An aspartate on a loop, just ahead of a strand whose backbone is open to hydrogen bonding, marks this site on arsenate reductase (glutaredoxin) from Myxococcia. The binder is a helical miniprotein of 84 residues. All structures and effects on binding described here are computational predictions, not measurements.

Target sequence: MALPTSKDDLLLLHNPKCSKSRATRDLLEERGVDFRIRLYLEDPLDRGELAELAARLGKPAIGFTRTGQAEFAEAGLDPSSPDDAVLAAMAGAPILMERPILVRGDRAAIGRPPENVLQLLDPPLGE

Starting binder: MAGLSPEEKKALRKRLRRRFRRRRRRKIRRAARYFSRYLALKAKSKKGPLSATEKYNFPMYFDRYTKILQQLLRDAAEERRQLQ

Predicted complex (target, then binder):
């Protein structure tokens, strides 16, 4: 599965057990935003998707990795690990990915705080 | 509307009608997309099991569709009140 490329096909990478992820979902629904949900813990992003996500976030892989999770150290990683190693670890342990993340076209944003994703709504969704 | 000239009243009604028309059109497009996604997942479920994401989204798409239909009914009533 590839990340969406159309500016009208918004995707929320969502964990229903995470309060910030739920708050971001609710904020988007409240604003009447049309979006889809991917449960990335159940339907993980592969390495190619994660590399693309990094580009859309404008961040190195470490910049959207939960380095405090035990899986980070268990993968032999530290803050100086090369980008490729971090992406590979995230693909194998999706719990390592920061959440939530909203994807729109060639951009993405981390919903921490949830309102941060609203920057992606400019320009407004079609018509 | 008290204190408005006939021309000002006409302009206000025109702006209100455009606003309601845009709002209605936008909601119809959203509802159609959610229902289309719902139908796509319904068709897929007949061919094999849905993924975890798809199982989560399937009832949600229908729920969003029905909520938008309810909003459209409320908007129509609001339009009648503001333009009468």
């Amino acid at each position: 599965m590839a990340l969406p490329t159309s500016k009208d096909d918004l995707l929320l990478l969502h964990n229903p057990k995470c309060s910030k992820s739920r708050a971001t979902r609710d904020l988007l629904e409240e604003r009447g935003v049309d979006f889809r949900i991917r449960l990335y813990l159940e339907d993980p992003l592969d390495r190619g998707e994660l590399a693309e996500l990094a580009a859309r976030l404008g961040k190195p892989a470490i910049g959207f990795t939960r380095t405090g999770q035990a899986e980070f150290a268990e993968a032999g990683l530290d803050p100086s690990s090369p980008d490729d190693a971090v992406l590979a670890a995230m693909a194998g342990a999706p719990i390592l990915m920061e959440r939530p993340i909203l994807v729109r076209g060639d951009r993405a944003a981390i919903g921490r705080p949830p309102e941060n994703v609203l920057q992606l709504l400019d320009p407004p969704l079609g018509e | 509307m008290a204190g408005l000239s006939p021309e000002e009243k006409k302009a206000l009604r025109k702006r209100l009608r455009r606003r309601f028309r845009r709002r209605r059109r936008r909601k119809i497009r959203r509802a159609a997309r959610y229902f289309s996604r719902y139908l796509a997942l319904k068709a897929k479920s007949k061919k094999g099991p849905l993924s975890a994401t798809e199982k989560y989204n399937f009832p949600m798409y229908f729920d969003r569709y029905t909520k938008i239909l309810q909003q459209l009914l409320r908007d129509a009533a609001e339009e009648r009140r503001q333009l009468q």

The binder's first helix meets target residues G32 to R36. Its second helix lies along the strand containing target I37 and reaches R25 and E29 on a neighbouring helix.

## Round 1: R64I

R64, on the binder's second helix, forms a salt bridge with target E29 and rests against target F35, hydrogen bonding to its backbone. Bearing R64I, the binder is predicted to bind less strongly. Isoleucine only grazes E29 and can make neither polar bond, a loss apparently not offset by binder K67 pairing with E29 instead.

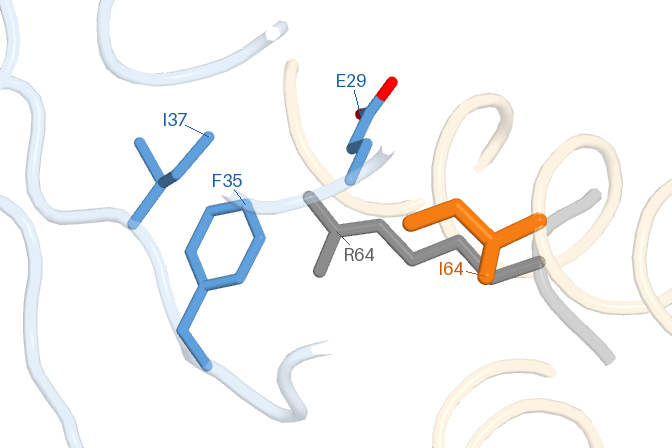
R64I near target E29, F35 and I37, with the old side chain gray, the new one orange and target residues blue. Only one of the repeated predictions is pictured each time, with dashes for its possible hydrogen bonds; only those that persist from model to model count as bonds in the text.

## Round 2: R30L

R30, on the first helix, lies against target G32 and hydrogen bonds to its backbone. R30L is predicted to give a far better binder and becomes the running best. Leucine fits against target G32 and D34, while binder Y34 loses contact with D34. A shorter, uncharged side chain may settle more easily against this loop.

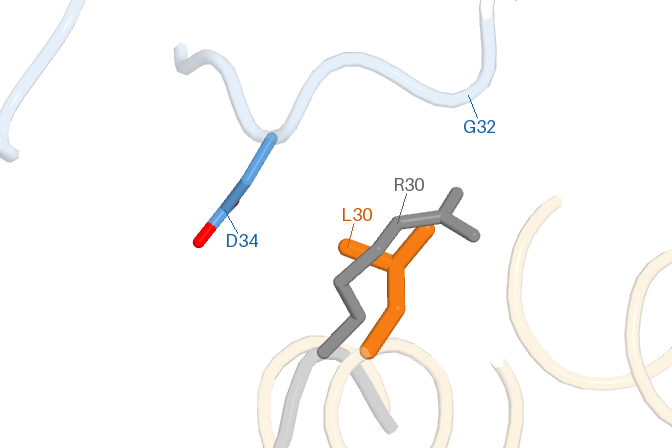
R30L beside target G32 and D34.

## Round 3: R64Q

R64Q replaces the arginine that links target E29 and F35. With this substitution, predicted binding drops sharply. Glutamine touches and hydrogen bonds to E29, but the salt bridge and F35 contacts disappear. Binder Y34 and M60 also release target F35 and I37, respectively. Arginine's reach and charge probably both help here.

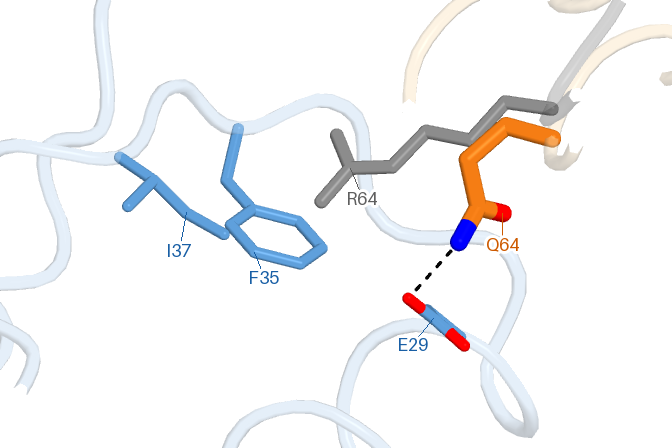
R64Q with target E29, F35 and I37.

## Round 4: N57L

N57, on the second helix, hydrogen bonds to the backbone of target I37. Bearing N57L, the binder is expected to bind far less strongly. It can no longer be placed reliably on the target, plausibly because leucine leaves the strand's polar backbone without a partner.

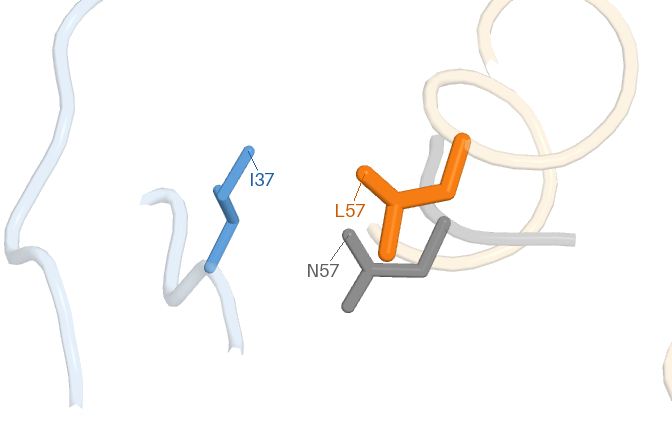
N57L beside target I37.

## Round 5: M60F

M60, on the second helix, rests against target I37. M60F gives a better binder in the prediction and is carried forward. Phenylalanine keeps that contact and adds target R25 and F35, so its broad ring seems to fill the space between the target's helix and strand more fully.

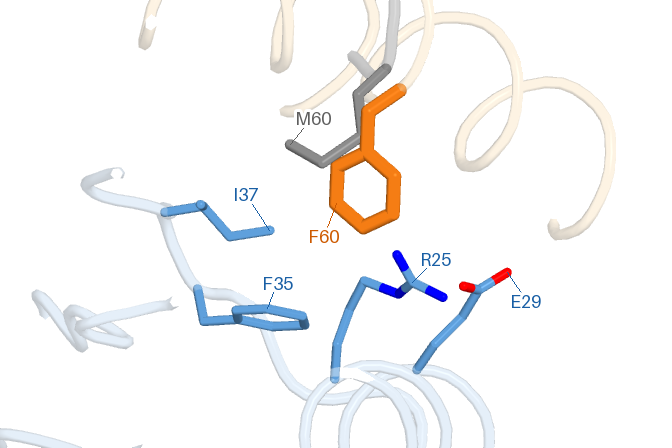
M60F among target R25, E29, F35 and I37.

## Round 6: R33Y

R33, on the first helix, lies against target D34 and forms a salt bridge with it. When R33Y is made, computed binding falls steeply. No dependable bound arrangement emerges. Tyrosine lacks the charge, and its rigid ring may position its hydroxyl poorly for the aspartate.

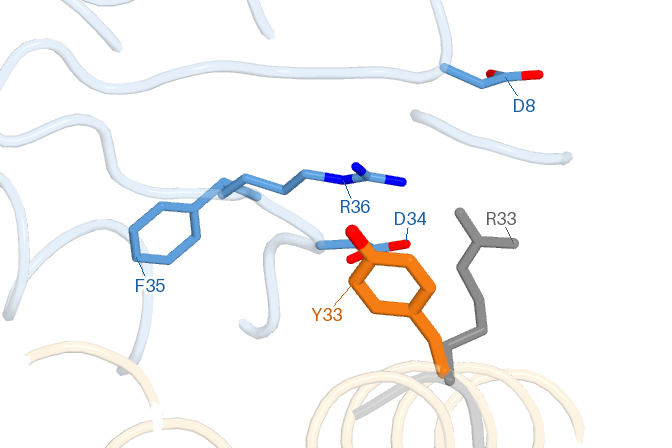
R33Y, overlaid on the earlier design's pose, near target D34, F35 and R36.

## Round 7: R33M

R33M changes the same partner of target D34. Bearing it, the binder is predicted to bind much less strongly. Methionine still touches D34 but makes no salt bridge, and binder Y34 loses its bond to the target F35 backbone. Nonpolar contact alone appears insufficient beside this carboxylate.

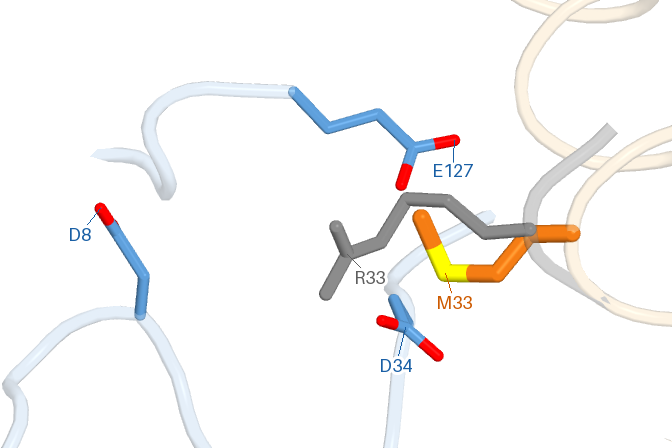
R33M with target D8, D34 and E127.

## Round 8: R33K/Y61R

R33K alters the salt bridge partner of target D34, and Y61R replaces a second-helix residue that only brushes target F35 and R36. The pair brings essentially no change in predicted binding and is not kept. Lysine preserves the salt bridge, while R61 puts positive charge near target R36. Binder Y34 trades its bond to the target V33 backbone for contact with D34, and R64 gains a bond to the target E29 backbone. Both substitutions may be neutral, or their effects may cancel.

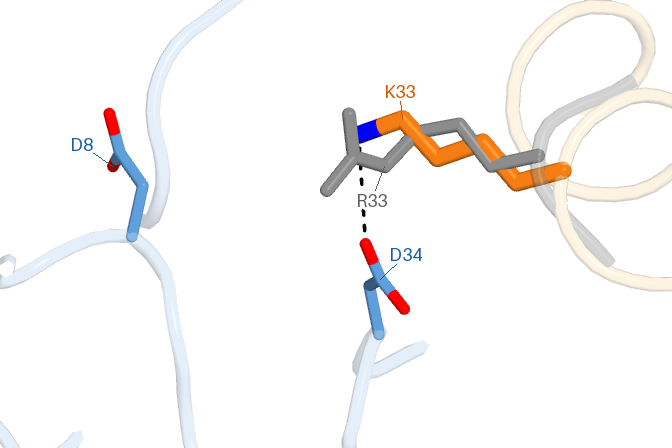
R33K near target D8 and D34.

## Round 9: Y34M/R64I

Binder Y34, on the first helix, hydrogen bonds to the backbone of target V33 and F35, while R64 now simply rests against target E29. With Y34M/R64I, modelled binding goes down sharply. The binder's position becomes uncertain. Losing the tyrosine hydroxyl plausibly contributes, but R64I was already unfavourable alone, so the effect of Y34M cannot be separated.

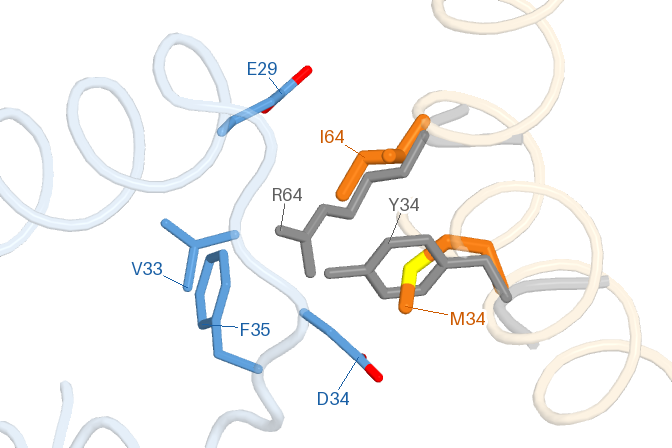
Y34M/R64I, overlaid on the earlier design's pose, with target E29, V33, D34 and F35.

## Round 10: F60I

Binder F60 contacts target R25, F35 and I37. Bearing F60I, the binder is computed to bind less strongly. Isoleucine makes only glancing contact with target E29 and I37. Binder L30 leaves target G32, and Y34 shifts from the target backbone to D34. The shorter, branched side chain probably cannot span the space the ring occupies.

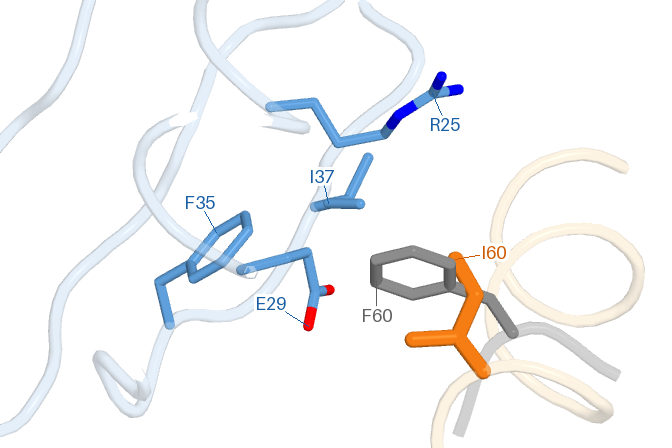
F60I among target R25, E29, F35 and I37.

## Round 11: R37I

R37, on the first helix, forms a salt bridge with target D34 and lies against target R36 despite their like charges. R37I yields a far worse predicted binder. No trustworthy placement is found, suggesting that the salt bridge outweighs any repulsion from R36.

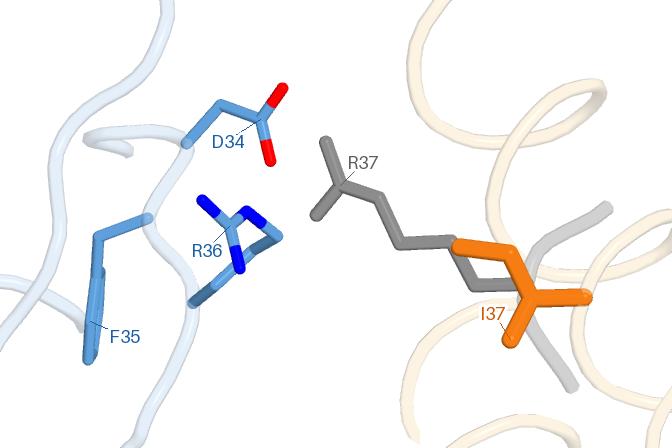
R37I beside target D34, F35 and R36.

## Round 12: Y56K

Y56, on the second helix, nestles among target H14, P16, I37 and L39 and hydrogen bonds to H14 and R25. If Y56K is made, expected binding falls greatly. The complex is no longer modelled with confidence. Lysine lacks the ring that fills this largely nonpolar hollow, and its charge may be repelled by R25.

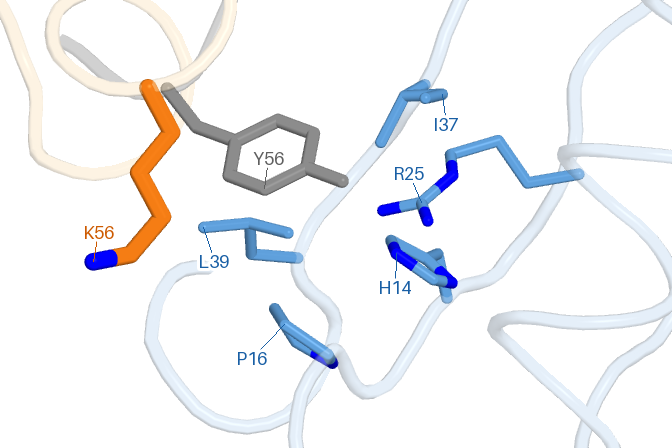
Y56K, overlaid on the earlier design's pose, among target H14, P16, R25, I37 and L39.

## Round 13: R33N/F60Y

Binder R33 pairs with target D34, and F60 sits against target R25, F35 and I37. Bearing R33N/F60Y, the binder is predicted to bind more strongly and becomes the running best. Asparagine hydrogen bonds to D34, suggesting that a well-placed neutral donor can stand in for the charge. Tyrosine keeps R25 and I37 and exchanges F35 for contact and a hydrogen bond with target E29. Neither substitution is tested alone, so the gain belongs to the pair.

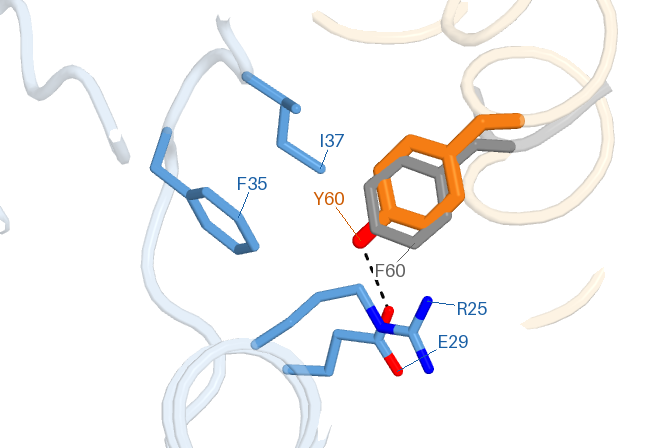
F60Y among target R25, E29, F35 and I37.

## Round 14: R37E/N57I

Binder R37 pairs with target D34, touches R36 and now bonds to the F35 backbone, while binder N57 bonds to the target I37 backbone. R37E/N57I makes a much worse binder by prediction. Its placement is unreliable. Glutamate would face the like charge of D34, and isoleucine's side chain cannot bond to the strand, so either could be responsible.

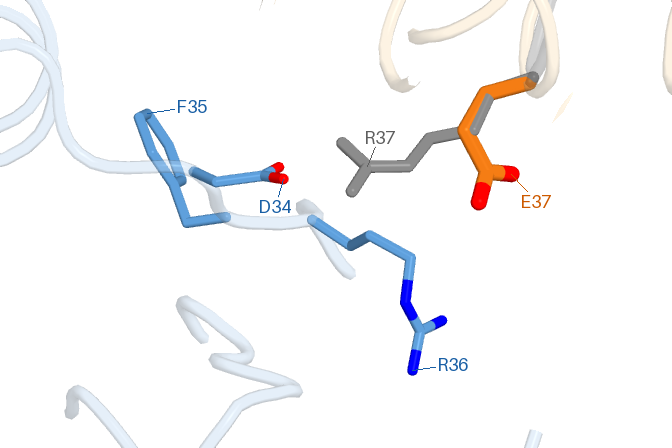
R37E, overlaid on the earlier design's pose, with target D34, F35 and R36.

## Round 15: L30Y

Binder L30 rests against target G32 and D34. With L30Y, predicted binding goes down. Tyrosine contacts target V33, D34 and L125, bonding to the L125 backbone, and binder R26 and R29 also reach the target's C-terminal tail. Binder R37 loses its bond to target F35. The added contacts do not explain the decline, though the bulky ring may displace the helix.

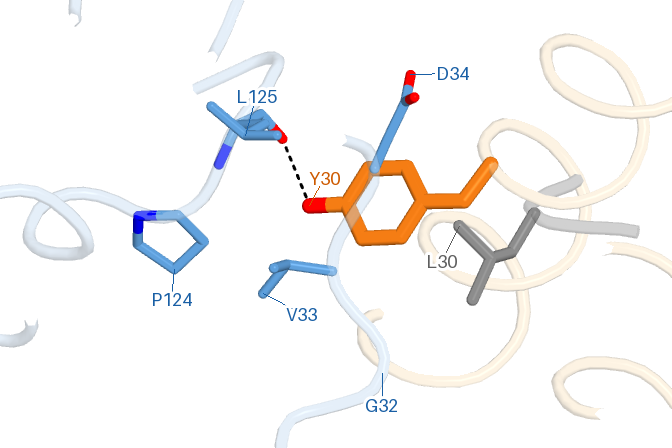
L30Y with target G32, V33, D34, P124 and L125.

## Round 16: L30N

L30N replaces the same leucine beside target G32 and D34. Bearing it, the binder is predicted to bind with about the same strength, and leucine is retained. Asparagine touches D34 and hydrogen bonds to the G32 backbone. Binder R37 again loses its F35 bond, so that loss alone cannot explain round 15. Modest size without charge seems to matter more here than hydrophobicity.

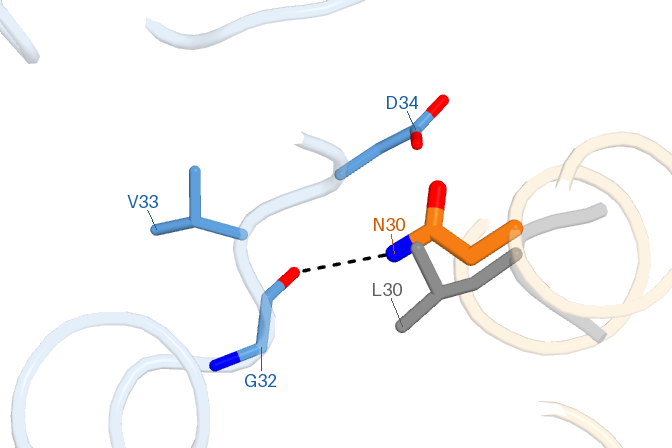
L30N beside target G32, V33 and D34.

## The final design

The best design comes from round 13 and carries R30L/R33N/M60Y relative to the start. Its interface is modelled with confidence, and its predicted binding is far better than the starting binder's.

Final binder: MAGLSPEEKKALRKRLRRRFRRRRRRKIRLAANYFSRYLALKAKSKKGPLSATEKYNFPYYFDRYTKILQQLLRDAAEERRQLQ

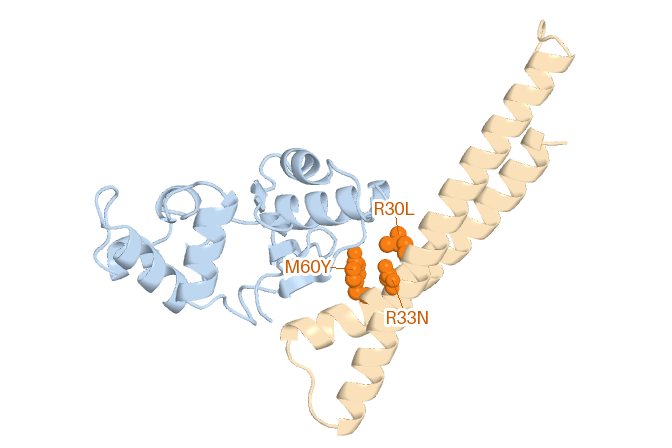
The final complex, with the target pale blue, the binder pale orange and side chains that differ from the start as orange spheres.

On the binder's first helix, the predictions favour a medium-sized, uncharged residue at 30, either leucine or asparagine, over arginine or tyrosine. Target D34 is best served by arginine at 37 and a charged or small polar donor at 33, although lysine and asparagine at 33 appear only in paired substitutions. Y34 bonds to the adjoining target backbone, but its importance is not isolated.

On the second helix, the predictions favour Y56 in the hollow by target H14 and P16, N57 against the I37 backbone, an aromatic ring at 60 between target R25 and I37, and R64 beside target E29. Binder A52 and T53 also touch the target but are untested. The predictions argue against nonpolar replacements at 33, 37, 57 and 64, and against tyrosine at 33, lysine at 56, isoleucine at 60 and glutamine at 64.